Mutations in an antibody Fv against a DUF5666 domain-containing protein

The target was a DUF5666 domain-containing protein, or possibly one domain of it: MNLSRRILPVMLLLPAAAMAQQPARRGPNGGPVVTADGHPIELVLSGTTLTLFVSEENGRPMSSARANGRVTVQAAGQTATVTLAPAEPNRLVGTLAAPLAPGARVVFTGTLSDGHRVTARYVVE

The starting Fv, numbered sequentially along each chain, was: VH: EVQLVESGGGLVQPGGSLRLSCAASGFTISDYWMHWVRQAPGKGLEWVAAINPDSGNTYYADSVKGRFTISADTSKNTAYLQMNSLRAEDTAVYYCSRDDFLLTIDVWGQGTLVTVSS VL: DIQMTQSPSSLSASVGDRVTITCRASQDIYSRLAWYQQKPGKAPKLLIYSASSLQSGVPSRFSGSRSGTDFTLTISSLQPEDFATYYCQQDYKLAFTFGQGTKVEIK

In silico complex, binder last:
Amino acid sequence: MNLSRRILPVMLLLPAAAMAQQPARRGPNGGPVVTADGHPIELVLSGTTLTLFVSEENGRPMSSARANGRVTVQAAGQTATVTLAPAEPNRLVGTLAAPLAPGARVVFTGTLSDGHRVTARYVVE
Amino acid sequence: EVQLVESGGGLVQPGGSLRLSCAASGFTISDYWMHWVRQAPGKGLEWVAAINPDSGNTYYADSVKGRFTISADTSKNTAYLQMNSLRAEDTAVYYCSRDDFLLTIDVWGQGTLVTVSS
Amino acid sequence: DIQMTQSPSSLSASVGDRVTITCRASQDIYSRLAWYQQKPGKAPKLLIYSASSLQSGVPSRFSGSRSGTDFTLTISSLQPEDFATYYCQQDYKLAFTFGQGTKVEIK
């Protein structure tokens, strides 16, 4: 074995052990909601489709027309980056190489339509 | 090794134009936001412009809007700043920079000096 | 848009001193604040991101903290190589804005 793996920033995400003992907060589309830098953001996973629903600080749906971003997925010691495309009215959508298993870590980084930069972290349940 | 190298600075008269180039090596610019930040002699840092090379979305400081255009050529791994209608207050060292979003701006070039003077 | 007010504009300190530089945002920016070091004739260098996270390769004597819209850079034991100007910068919203800088001089 002569391939060196890059040191992963695996400690960017904390284990979600505490969440296993409490109900996850769920959004209107059935996915977990994280308030990221003041913006509620819901993650929905369906097969290989990853969808983020973006909101204003007051929780109202926010247009994704000029929004952009990416998701970094960490699973099984591997890290992959998925670029998201806006899908109106308030979604950012990406395609995964494979469905995510429970315990995978998902980090969204994006710029919303009003120029706000947000980071949201999830652990797949 | 990760490096940004600016070029194209120089002396120009008011109302003139210059095009700055920022050659990136050791990484692919389409993976990062690219910025221009300037610093007038003896002064602080001022953000100028940004681009996401994948989406093409661009952003400008009010002081340069309509006069400057940021762009990127991913095939050459190079970002650009087209500066038109230059004014004396545009005199500065212009830094190209890479934005890792989580780290914010984590890599800077050494800068190129633009002097706007009669 | 978002003003970053940095203080002091300059300070003098001795090797080994604890140095504190502050930055106040004109509105809530959460933890989206970075600190840079710039030595004369050189480009800025990232020290702290996300208010308190230390960039790789930066000595542990540097630390950052946040209280509401007030942010602090601390150098726990000043070294001769820490002579520089320090800038805060918000990355909460484009356009990015910087504080005006703090020049740290070694006695």

All structures and binding outcomes here are predictions from modeled interfaces, and none was measured.

The first variant, light K93R, ranked far lower than the starting design. The lysine, in CDR-L3, had rested against target G115 and H116, and with arginine there the Fv could not be placed reliably on the target. Since the charge was conserved, the broader guanidinium group may have been a poor fit, though no dependable structure was available to show it. The starting design remained the parent.

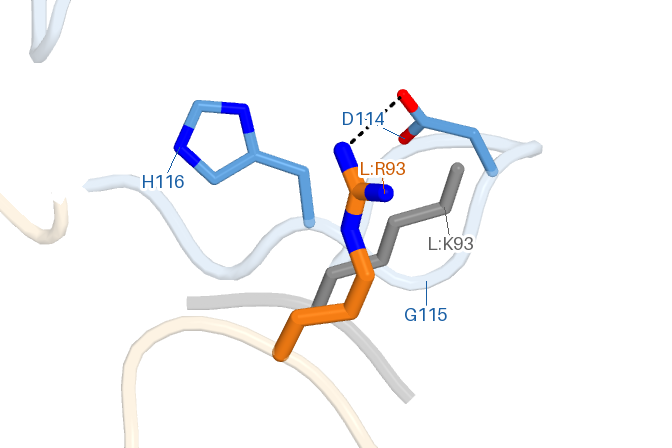
Light K93R beside target D114, G115 and H116, with the old side chain in gray, the new one in orange and target residues in blue. Only one of the repeated predictions is pictured each time, with dashes for its possible hydrogen bonds; the description keeps to bonds found in a majority of the models.

Heavy S55W, in CDR-H2, also had a strongly negative predicted effect. The serine had only grazed target N68, and the tryptophan variant had no well-defined binding mode. A small polar residue at the edge of an interface does not necessarily have room to grow, and the indole may have crowded this strand of the target. The mutation was dropped.

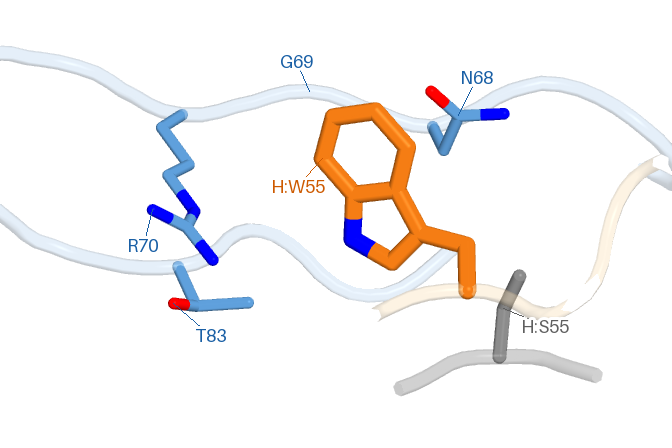
Heavy S55W near target N68, G69, R70 and T83.

Heavy Y59D together with light Y92Q ranked well below the parent. Heavy Y59, in CDR-H2, had just brushed target N68 and T111. Light Y92, in CDR-L3, had done more, hydrogen bonding to target E57, lying against H116 and pairing its backbone with that of R117. The variant gave no trustworthy complex, so the loss could not be traced to either tyrosine, and neither mutation was kept.

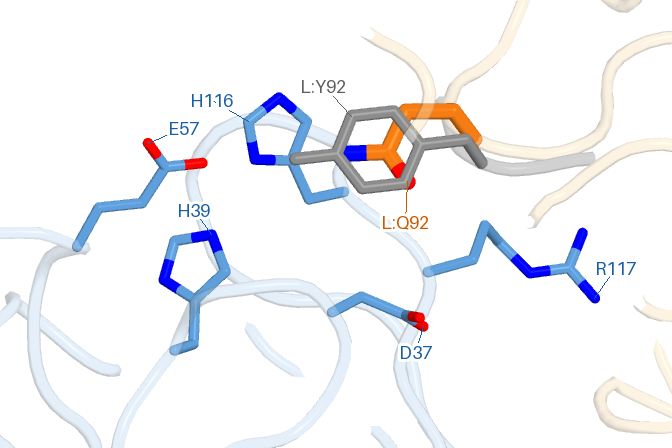
Light Y92Q among target D37, H39, E57, H116 and R117.

For heavy Y59R with light L94D, the predicted effect was again large and negative. Heavy Y59 had been a marginal contact, while light L94 had made a main-chain hydrogen bond with target G115. Aspartate can in principle make the same bond, but both mutations put charges where uncharged side chains had been, which may have been costly at the rim of the interface. The Fv's position became uncertain, and the parent stood.

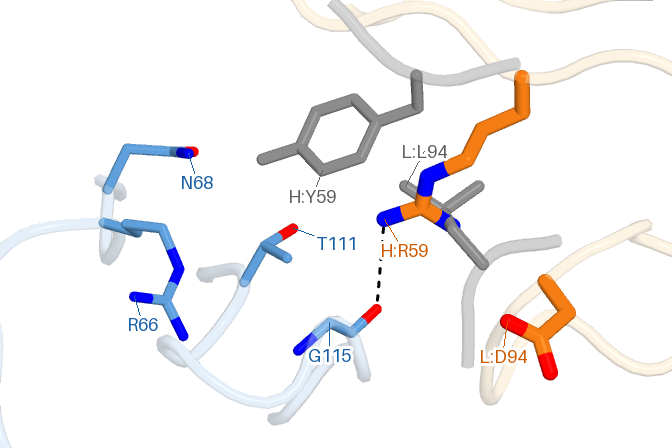
Heavy Y59R and light L94D with target R66, N68, T111 and G115.

Heavy D31W ranked lower, by a clear but smaller margin. This CDR-H1 aspartate had hydrogen bonded to target R70 through its backbone, and the variant did not settle convincingly on the target. The bond did not require an aspartate as such, so the cost may have come from added bulk or from losing a negative charge near an arginine. The aspartate stayed.

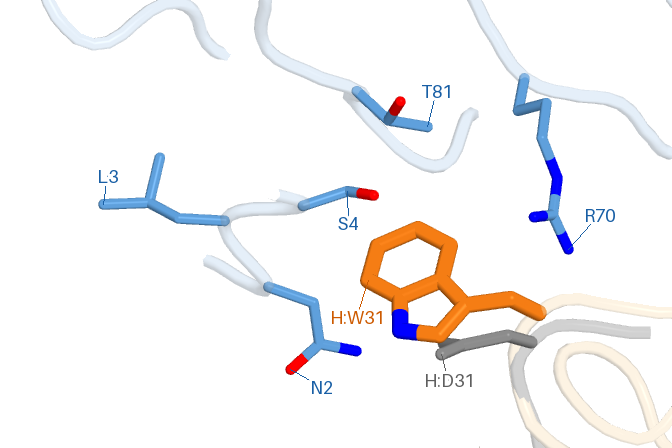
Heavy D31W near target R70, T81 and the N-terminal residues N2, L3 and S4.

The pair light R32H and light K93H fell far down the ranking. Light R32, in CDR-L1, had formed a salt bridge with target D37 and had also lain against target R117, despite their like charges. Light K93 had covered target G115 and H116. Histidine is shorter than either and mostly neutral, so it would be expected to replace neither their reach nor their charge. No reliable complex emerged, and both mutations were discarded.

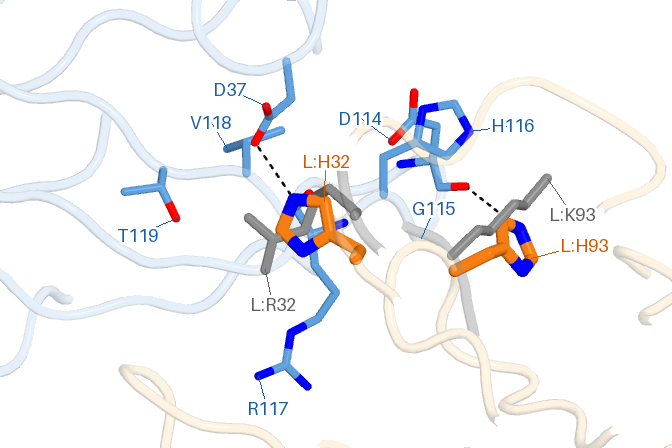
Light R32H and light K93H facing target D37 and the stretch from D114 to T119.

Combining heavy D31Y with light R32S gave a large negative predicted effect as well. This put another aromatic ring where the aspartate had met target R70, and it removed the arginine that paired with target D37, a partner serine could hardly reach. Either could have contributed, and the modeled complex was too uncertain to separate them. The parent was unchanged.

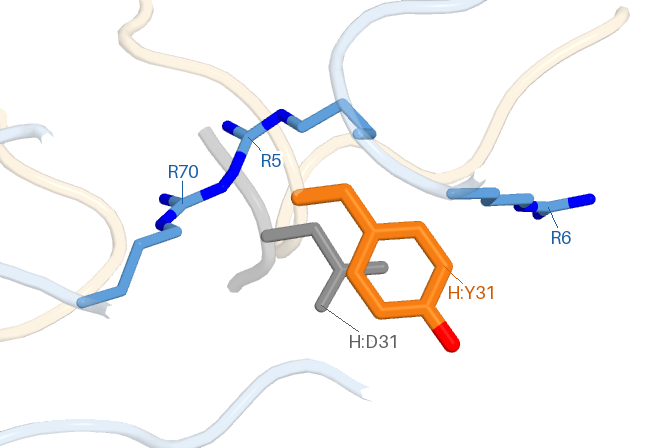
Heavy D31Y near target R5, R6 and R70.

Heavy T58N ranked higher than the parent. The threonine, in CDR-H2, had made no persistent contact with the target. The asparagine hydrogen bonded through its backbone to target R66, and neighboring heavy Y59 came to rest on target G115. Because the new bond used the main chain, the benefit was probably indirect, perhaps a small adjustment of CDR-H2 once the beta-branched side chain was gone. This variant became the parent.

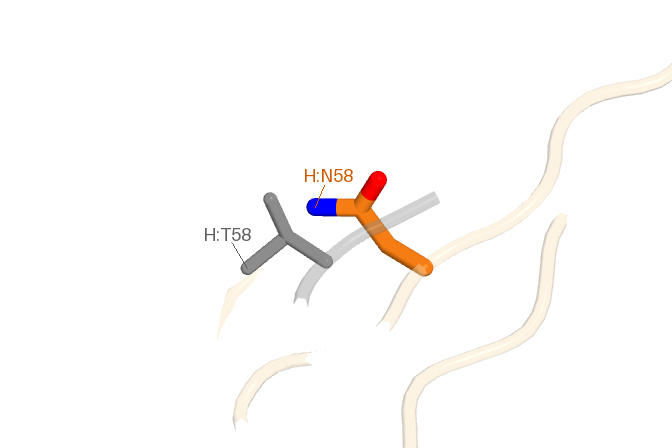
Heavy T58N, with no target residue near enough to be drawn.

The predicted effect of heavy Y32F with light Y92N was positive. In CDR-H1, the tyrosine had lacked a lasting contact, whereas the phenylalanine lay against target R5. In this parent, light Y92 had touched target D37 and H116 and hydrogen bonded to E57 and the D37 backbone. Asparagine gave these up and retained only the main-chain pairing with target R117. Meanwhile, light R32 gained a hydrogen bond to the R117 backbone, and the close approach of their positive charges disappeared. That relief or the new phenylalanine contact may have outweighed the losses, but the mutations were not tested separately. Both were carried forward.

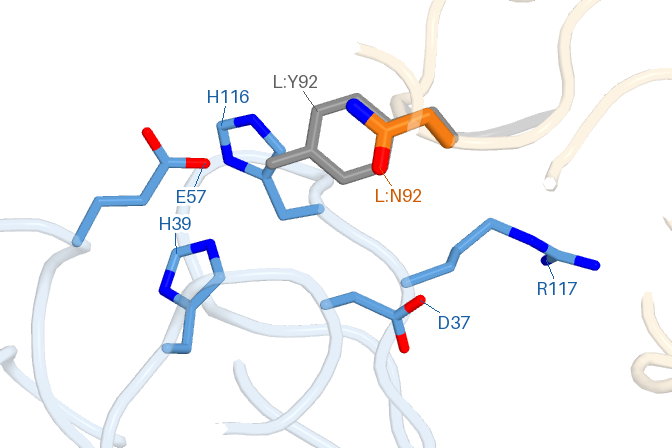
Light Y92N with target D37, H39, E57, H116 and R117.

Heavy R98H with light D91Q ranked much lower than this new parent. Heavy position 98, at the base of CDR-H3, stayed clear of the target with either side chain. Light D91, in CDR-L3, had hydrogen bonded through its backbone to target R117, which the glutamine only skimmed. The Fv shifted, and heavy F101 left target G110, R117 and V118 for R70. New contacts from heavy W33 to target R117 and heavy N57 to target R66 evidently did not compensate. Removing an acid near R117 was one plausible cause, and a change in the support of CDR-H3 was another. Neither mutation was retained.

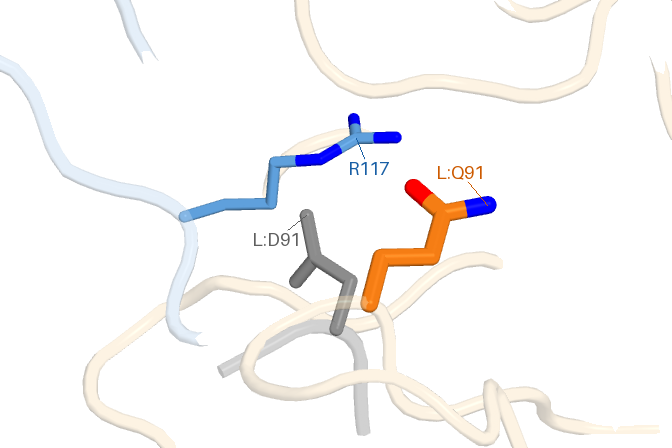
Light D91Q next to target R117.

A strongly negative predicted effect followed from heavy N57E with heavy D100W. The CDR-H2 asparagine had hydrogen bonded to the backbone of target R66, and the CDR-H3 aspartate had lightly touched target R5. Glutamate lacks the amide hydrogen bond donor of asparagine, and tryptophan added bulk while removing an acid near an arginine. With no credible placement for the variant, these remained conjectures, and the parent was kept.

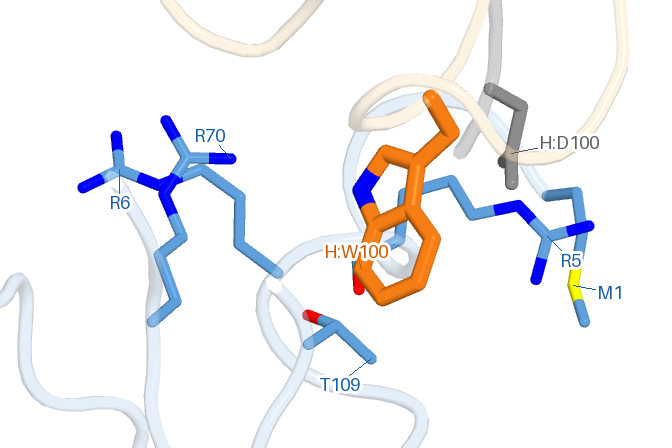
Heavy D100W, with the variant overlaid on the parent's pose, near target M1, R5, R6, R70 and T109.

Heavy L102I with light N92R moved up the ranking. In CDR-H3, the leucine had been touching target L12 in this parent, and the isoleucine sat against T109. Light R92 kept the main-chain pairing with target R117 and reached much further than asparagine had, forming a salt bridge with E57, hydrogen bonding to the D37 backbone, and both lying against and hydrogen bonding to H116. A long, positive hydrogen bond donor seemed well suited to this acidic patch.

The Fv also repositioned. Light D91 gained a salt bridge with target R117 and heavy D54 met target G69, although light R32 again came close to the charge of R117. Heavy W33, N57 and Y59 lost their contacts with target T111, R66 and G115, respectively. The arginine offered the more obvious explanation for the gain, but its share was not isolated. The double mutant became the parent.

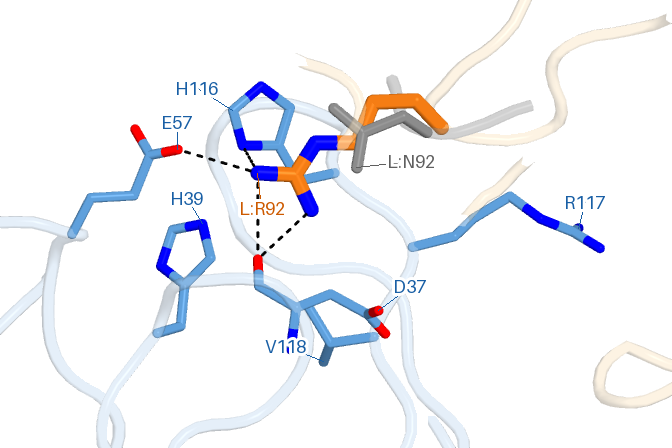
Light N92R among target D37, H39, E57, H116, R117 and V118.

Heavy D54T with heavy F101T ranked about level with the parent. The CDR-H2 aspartate had lain against target N68 and G69 and formed a salt bridge with R70, all of which threonine lost. At heavy position 101, threonine stayed against target T109 and R117, let go of G110 and added a hydrogen bond to R117. As the Fv shifted, heavy W33 picked up target N68 and T111, heavy N52 traded its hydrogen bond to N68 for packing, and light D91 lost its bonds to R117. Gains and losses apparently balanced, and the parent was retained.

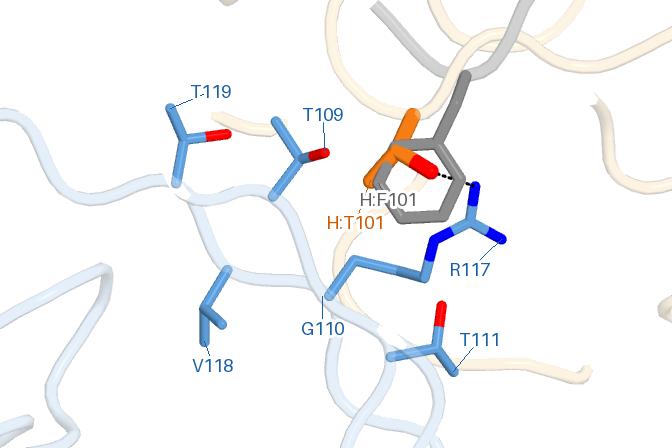
Heavy F101T against target T109, G110, T111, R117, V118 and T119.

Light R32L with light R92W had a large negative predicted effect. Light R32 had been forming a salt bridge with target D37 and a hydrogen bond with T119, while light R92 engaged target D37, E57 and H116. Hydrophobic replacements could not supply either salt bridge, which probably left the target's acidic loops without partners. The Fv no longer had a dependable position, and both mutations were rejected.

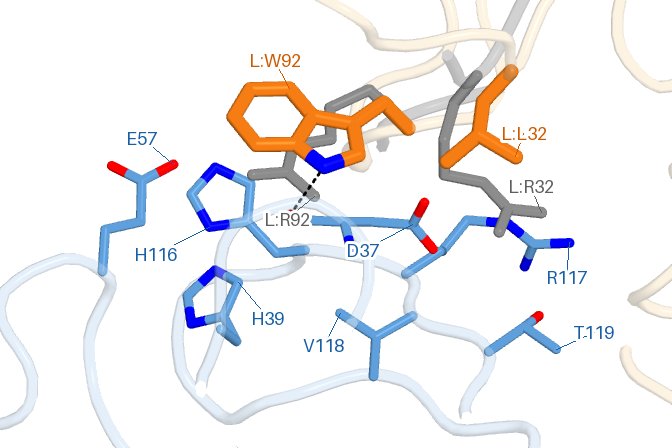
Light R32L and light R92W with target D37, H39, E57 and H116 through T119.

The best design overall carried heavy Y32F, T58N and L102I, and light Y92R, reached by way of asparagine. It ranked far higher than the start, and its interface was predicted with confidence: VH: EVQLVESGGGLVQPGGSLRLSCAASGFTISDFWMHWVRQAPGKGLEWVAAINPDSGNNYYADSVKGRFTISADTSKNTAYLQMNSLRAEDTAVYYCSRDDFILTIDVWGQGTLVTVSS VL: DIQMTQSPSSLSASVGDRVTITCRASQDIYSRLAWYQQKPGKAPKLLIYSASSLQSGVPSRFSGSRSGTDFTLTISSLQPEDFATYYCQQDRKLAFTFGQGTKVEIK

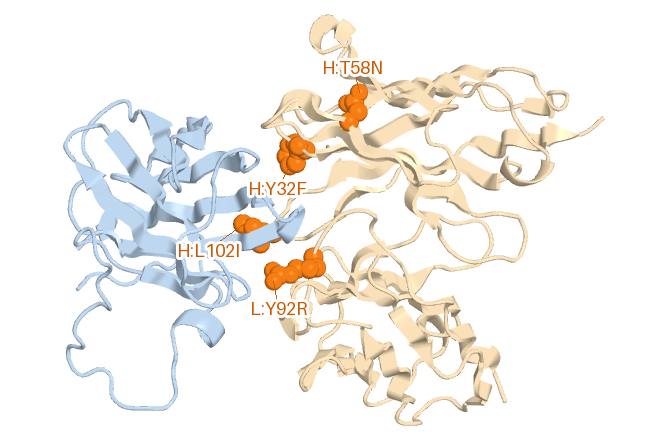
The whole final complex, with the target in pale blue, the Fv in pale orange and side chains that differ from the start as orange spheres.

The predictions favored a binder that gripped the target strand around H116 and R117 and met the neighboring acidic loops with positive charge. That meant arginine at light 32 for target D37 and at light 92 for target E57, with the backbone of light 92 paired to R117 and light Y30 lying over D37, G38 and E57. Target R117 was held by the acids heavy D99 and light D91 and the rings of heavy F101 and light F96. Lysine was preferred at light 93, against target H116, and heavy I102 provided a compact hydrophobic contact with T109. Along target N68 to R70, small polar or acidic residues served, namely heavy D31, N52, D54 and S55, although heavy D54 and F101 could be exchanged together for threonines with little predicted change. Asparagine was favored at heavy 58, even though neither it nor heavy F32 kept a steady contact in the final complex.

The clearest things to avoid were tryptophan at heavy 31 or 55 and arginine at light 93, each unfavorable on its own. The predictions also argued against replacing light R32 or D91, putting a charge at heavy 57, heavy 59 or light 94, or adding tryptophan at heavy 100 or light 92, though that evidence came only from paired mutations.